# Mutating a nanobody against a putative pterin-4-alpha-carbinolamine dehydratase

Target dehydratase: MAKLSEPEILERMATAKGWEREGDMLIRSWQFPSFRRALEFVNQVAAVAEKYDHHPDIILSYRQVRLELSTHSDGGLTPTDFSFASEINVLPTDR

Starting nanobody: EVQLVESGGGVVQPGGSLRLSCAASGFTGIPLAMYWYRQAAGIERELIASIDPFGDPYYADSVKGRFTISRDNSENTMYLQMNSLRAEDTGLYYCVKLAGPKDLRKPGRVTIHWGQGTLVTVSS

Computed backbone of the complex, before any changes:
Amino acid sequence: MAKLSEPEILERMATAKGWEREGDMLIRSWQFPSFRRALEFVNQVAAVAEKYDHHPDIILSYRQVRLELSTHSDGGLTPTDFSFASEINVLPTDR
Amino acid sequence: EVQLVESGGGVVQPGGSLRLSCAASGFTGIPLAMYWYRQAAGIERELIASIDPFGDPYYADSVKGRFTISRDNSENTMYLQMNSLRAEDTGLYYCVKLAGPKDLRKPGRVTIHWGQGTLVTVSS
């Protein structure tokens, strides 16, 4: 998919609840009540990454997980980044 | 430096059993999940089973009740016991492991590593 225009990104940000834009990246962090729950989340993110053949940077710090999404091959944000964010948003995070 | 080596693939008749193994070496960070993926000819790779570092498994519906995943943390090895094999189970089976950071006190990347695969053929 081709790189999105600035107006397109602004429109899609309204539906990417919980995600923030930083340059050419979408970023979101989660804080979990335990290390085990953080690991469960990382495992689920990895499975989504393989499903979409689209791999975020996954940064783990004990009970905190930060995801950074971008389409490096296209030099910015694409529709795939937003689709990925939507899939992540429906993962269970309060178990 | 990190390495995943699958073994146990082969040719088996329908209804037969196979046990796959995946030996992991060179992983020095915190233990994370391991996975079995399957790829049949002309089809995208399918996640069929996973096991987290606490021993909790997941199974795809297509294999639930027939396959059992396990891991031996002392040997850094994962297994897949495949029973009641069917022709549709034919494919290349990949071991996949997440590598985590060495130190939980600071942010660290998680990376995904794939083995070369072991071929399973179920034919009458």

The target site combined a helical face (F35, R36, L39, V42, N43, A46, E50) with a strand from D57 to S61 and the loop residue Y62. The binder's CDR1 and CDR2 met the helical face, while CDR3 ran along the strand. Numbering is sequential in each chain, not an antibody scheme.

Every effect was judged from a predicted interface, so structures and outcomes alike were computed, not measured. Each trial mutated the incumbent, the best design so far, and only improvements were carried forward.

## Trial 1: F54I/V110E

F54I/V110E was predicted to strongly disfavor binding. Binder F54 had rested on target R36 and L39, and V110 on target V42, I58 and L60. The variant could not be placed reliably. Burying a charge among hydrophobic residues was a plausible cause, though neither mutation was isolated.

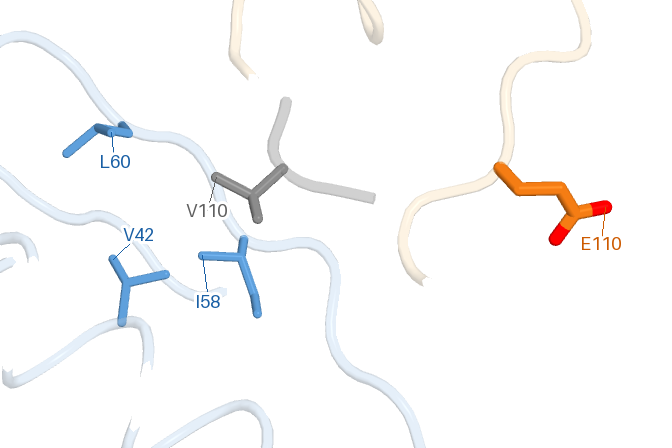
V110E laid onto the earlier pose, with the old side chain gray, the new one orange and target V42, I58 and L60 blue. Only one of the repeated predictions is pictured each time, with dashes for its possible hydrogen bonds; the text counts only contacts that most of the models share.

## Trial 2: V110L

For V110L, the computed result was a loss relative to the incumbent. Valine had combined hydrophobic packing with a backbone hydrogen bond to target I58, while leucine gave no dependable pose. The position probably suited a compact, beta-branched residue.

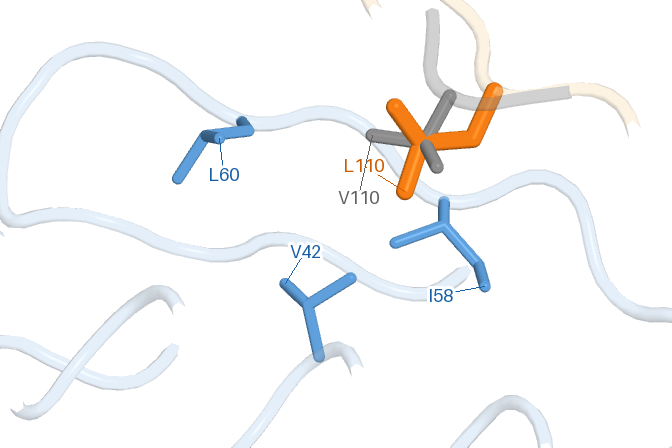
V110L beside target V42, I58 and L60.

## Trial 3: L104P

With L104P, the binder was expected to grip about as tightly as the incumbent. Leucine in CDR3 had touched target F35 and Y62. Proline kept F35 and traded Y62 packing for a backbone hydrogen bond, while binder W114 gained a hydrogen bond to target E50. These changes may have balanced out.

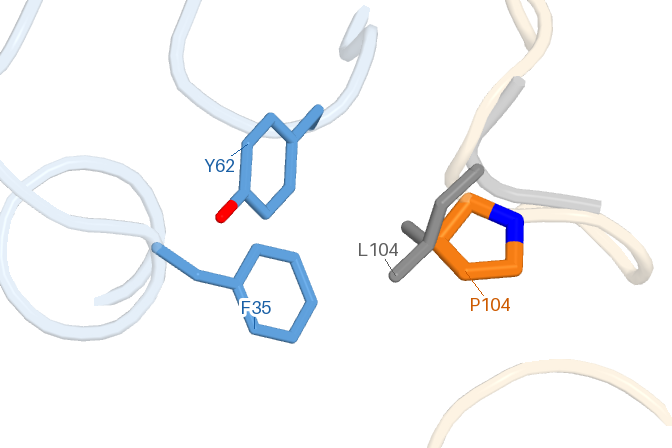
L104P beside target F35 and Y62.

## Trial 4: P57T/D103N

Introducing P57T/D103N left predicted affinity about level. Neither position, in CDR2 and CDR3 respectively, held a steady target contact before or after, which may explain the tolerance.

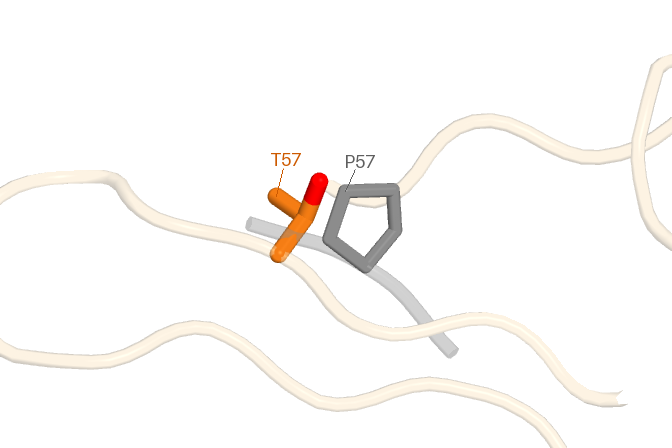
P57T, with no target residue close enough to draw.

## Trial 5: L104F/G108K

Modelled binding after L104F/G108K was far weaker. Binder L104 had lain against target F35 and Y62, and G108 had shared a backbone hydrogen bond with target L60. No reliable pose emerged, and either larger side chain might have crowded CDR3 off the strand.

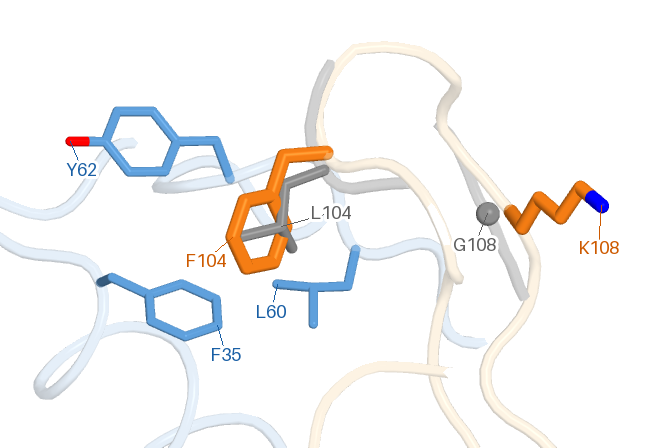
L104F/G108K beside target F35, L60 and Y62.

## Trial 6: R109L

R109L, within CDR3, was predicted to favor binding, and the variant became the incumbent. Leucine still lay against target D57 but gave up arginine's salt bridge to it. The contacts did not explain the gain.

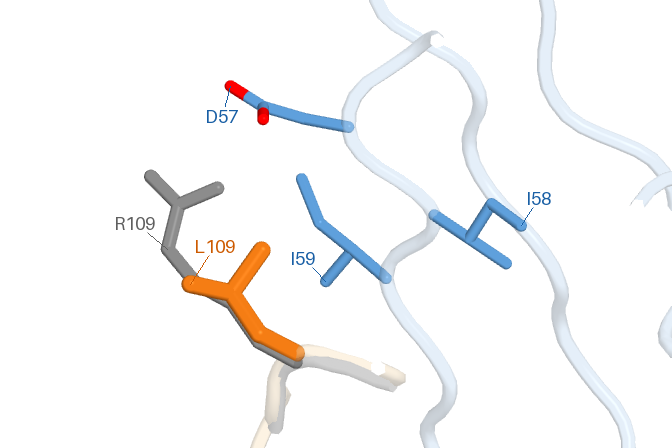
R109L beside target D57, I58 and I59.

## Trial 7: P53I/L109R

The P53I/L109R variant showed a computed gain and became the incumbent. In CDR2, isoleucine packed against target L39, which proline had only grazed. The restored arginine bridged to target D57 and touched I59. Nearby, binder L32 reached target L60 and binder F54 reached target F35, while binder I30 and A33 lost contacts.

This design differed from the start only by P53I, so that mutation accounted for its advantage over the start, probably by covering target L39 better.

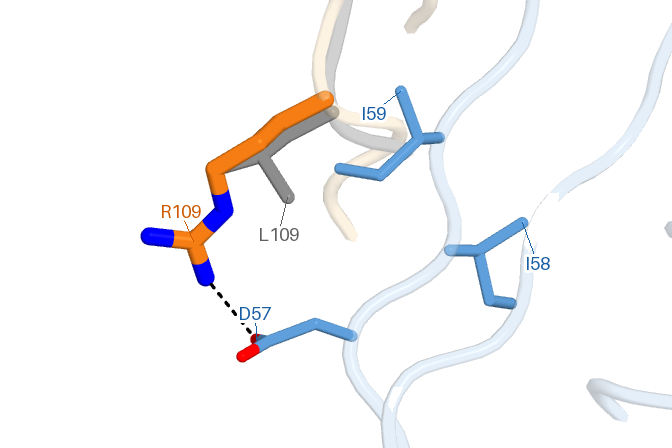
L109R beside target D57, I58 and I59.

## Trial 8: F54L

Once F54L was made, the modelled grip was looser than the incumbent's. Phenylalanine had spanned target F35, R36 and L39, whereas leucine reached only the first two. The broad ring apparently covered the helical face better.

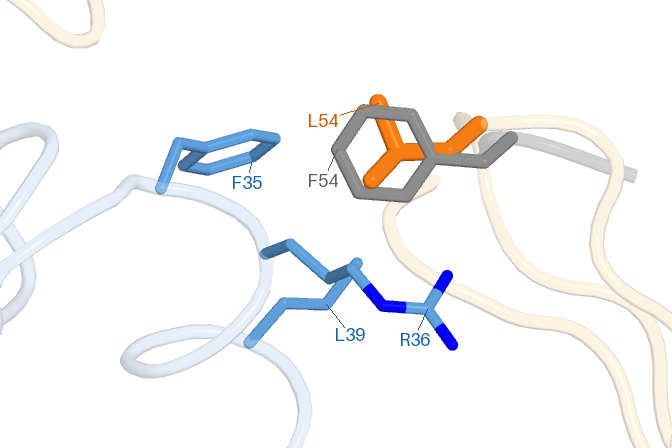
F54L beside target F35, R36 and L39.

## Trial 9: D56E/R105H

Introducing D56E/R105H roughly preserved predicted affinity. Glutamate lost the salt bridge from binder D56 to target R36, and position 105 only brushed target S61 with either side chain. That bridge therefore seemed dispensable.

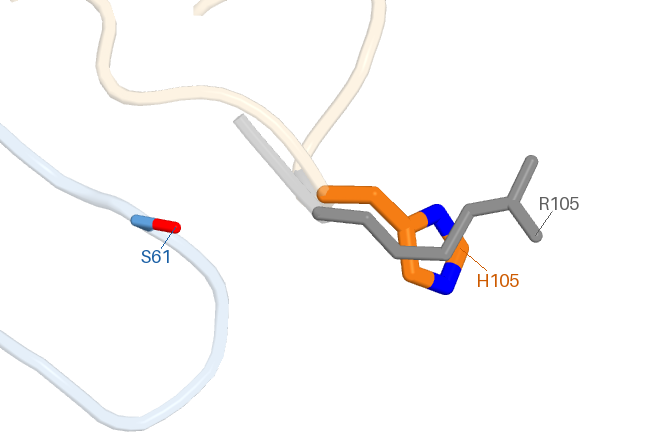
R105H beside target S61.

## Trial 10: R109F

Predicted binding after R109F was weaker. The ring lay against target D57 and I59 without a salt bridge, and binder L32 and F54 lost their respective contacts with target L60 and F35. Since leucine had improved an earlier design without that bridge, ring shape or the altered surroundings may have mattered more than charge.

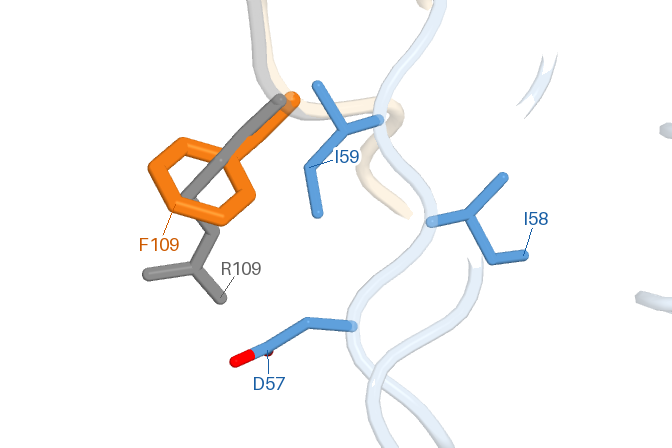
R109F beside target D57, I58 and I59.

## Trial 11: P107I

P107I, within CDR3, was computed to disfavor binding heavily. Proline had sat on target S61. Isoleucine instead met target I59, which binder R109 no longer touched. Proline's rigid ring may have shaped the loop for pairing with the strand.

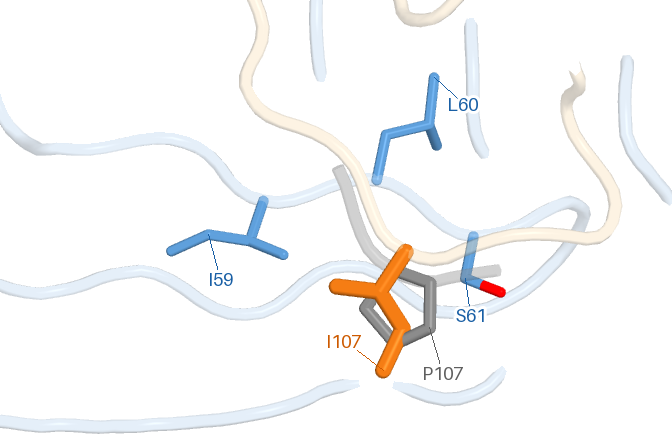
P107I beside target I59, L60 and S61.

## Trial 12: D52G

For D52G, the prediction was a large loss against the incumbent. Aspartate had contacted target L39, glycine made no steady contact, and binder F54 also slipped off L39. Added flexibility in CDR2 could have spread the damage.

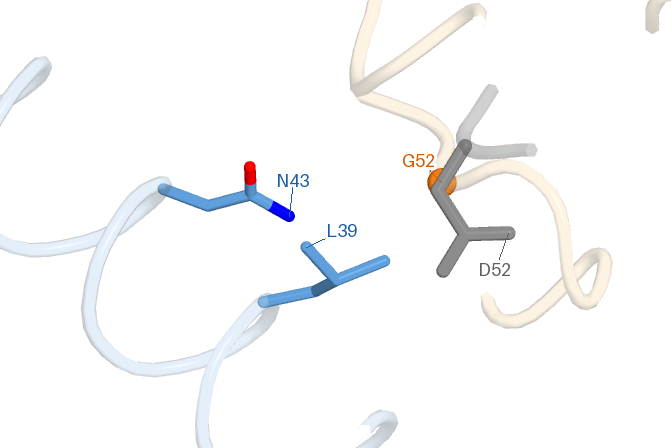
D52G beside target L39 and N43.

## Trial 13: F54I/G108W

With F54I/G108W, the binder was expected to hold far more loosely. No trustworthy pose replaced the one in which F54 covered target F35, R36 and L39 and G108 bonded to the backbone of target L60. Losing the ring or adding bulk beside the strand could each have been responsible.

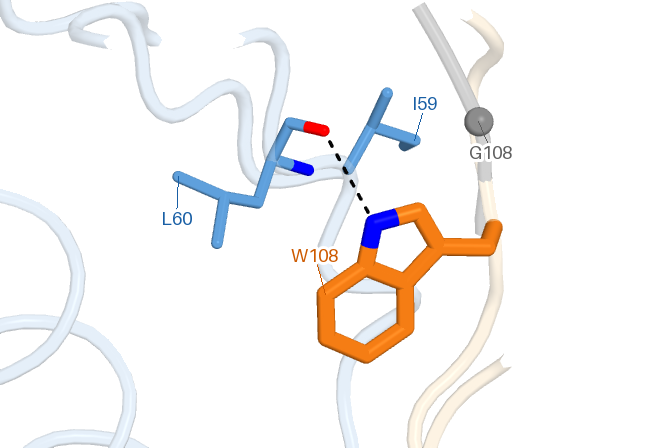
G108W beside target I59 and L60.

## Trial 14: L32G

Introducing L32G sharply lowered predicted affinity. This CDR1 leucine had touched both target L39 and L60, and without it the binder's placement was uncertain. Its side chain probably filled a hydrophobic space between helix and strand.

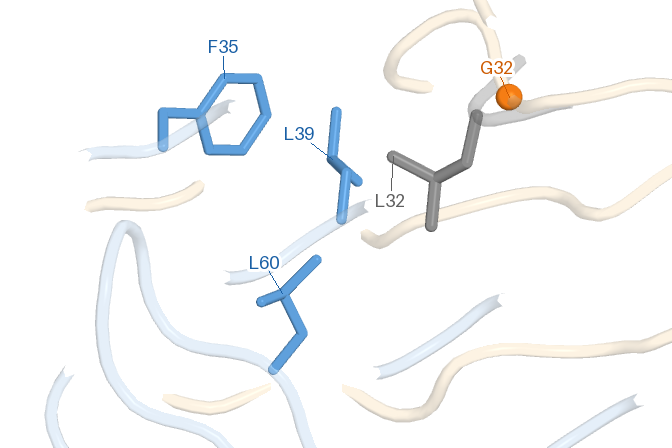
L32G beside target F35, L39 and L60.

## Trial 15: L104P

Computed binding after L104P was far weaker this time. In this incumbent, leucine touched target F35, L60 and Y62 and already made the backbone hydrogen bond to Y62. Proline kept only that bond and the F35 contact. A mutation that had been an even trade in trial 3 now seemed to remove packing without compensation.

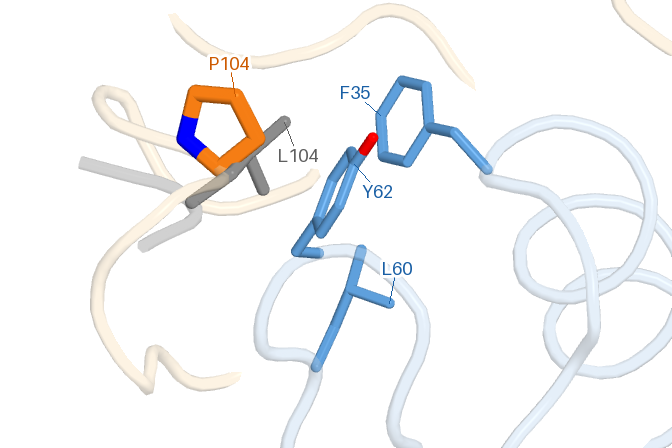
L104P beside target F35, L60 and Y62.

## Trial 16: A33F

A33F, within CDR1, was predicted to favor binding and was carried forward. Alanine had scarcely reached target N43, while phenylalanine rested on both L39 and N43. Binder framework residue R45 also gained a salt bridge to target E50. The ring likely filled unused space over the helix.

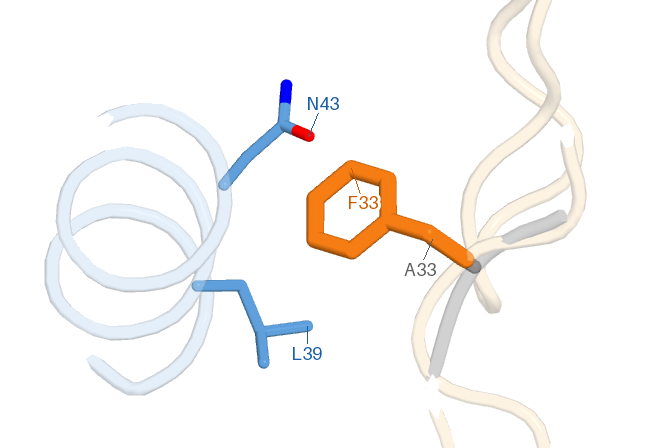
A33F beside target L39 and N43.

## Trial 17: L98W/R105K

The L98W/R105K variant gave a modelled loss relative to the incumbent. Tryptophan added target V42 and I58 to leucine's contact with A46, while position 105 still only skimmed target S61. The extra contacts did not explain the loss, and the two CDR3 mutations were not separated.

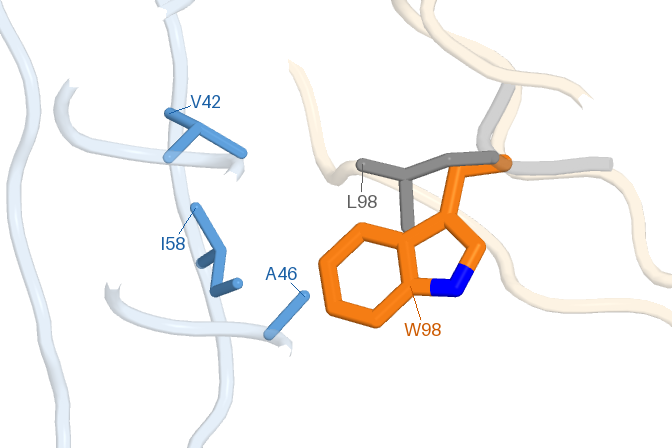
L98W beside target V42, A46 and I58.

## Trial 18: L104P/I112L

Once L104P/I112L was made, the predicted grip was looser. Proline again gave up packing against target L60 and Y62. Binder L112 gained a contact with target E50, but binder R45 lost its salt bridge there. Trial 15 made proline the likelier cause, though I112L was never tried alone.

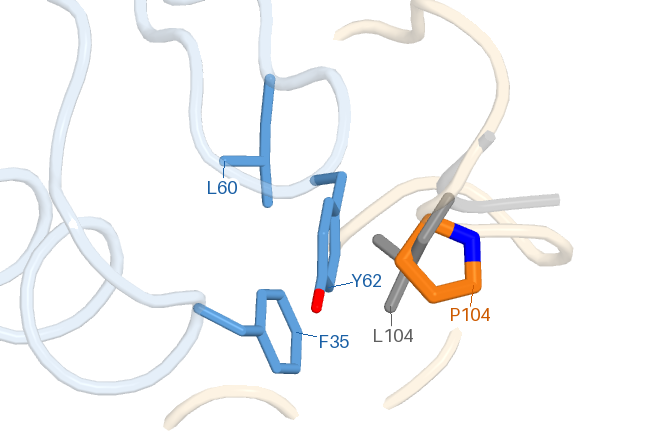
L104P beside target F35, L60 and Y62.

## The final design

The best design carried A33F/P53I and was predicted to bind far better than the start, with a confidently modelled interface.

Final nanobody: EVQLVESGGGVVQPGGSLRLSCAASGFTGIPLFMYWYRQAAGIERELIASIDIFGDPYYADSVKGRFTISRDNSENTMYLQMNSLRAEDTGLYYCVKLAGPKDLRKPGRVTIHWGQGTLVTVSS

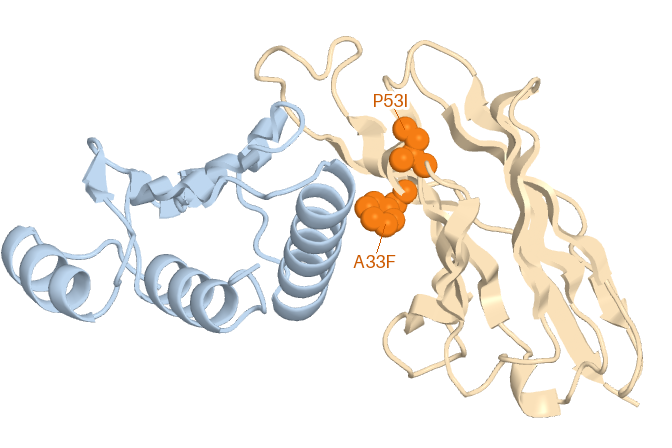
The final complex, with the target pale blue, the binder pale orange and the side chains that differ from the start as orange spheres.

## What this target wants from a binder

On the helical face, the predictions favored hydrophobic cover around target L39, from leucine at binder position 32 and aromatic rings at 33 and 54. Isoleucine was preferred to proline at 53, although it was not among the final design's steady contacts. Binder Y35 added a hydrogen bond to target N43, while salt bridges to target R36 and D57 appeared less essential.

Along the target strand, they favored backbone hydrogen bonds from binder G108 and a compact V110, supported by proline at 107 and by leucine at 104 against target F35, L60 and Y62.

They argued against glycine at binder positions 32 or 52, phenylalanine at 109, and proline at 104 once leucine was fully packed there. Bulk at 98 or 108 and charge at 110 also looked unfavorable, though only in paired mutations.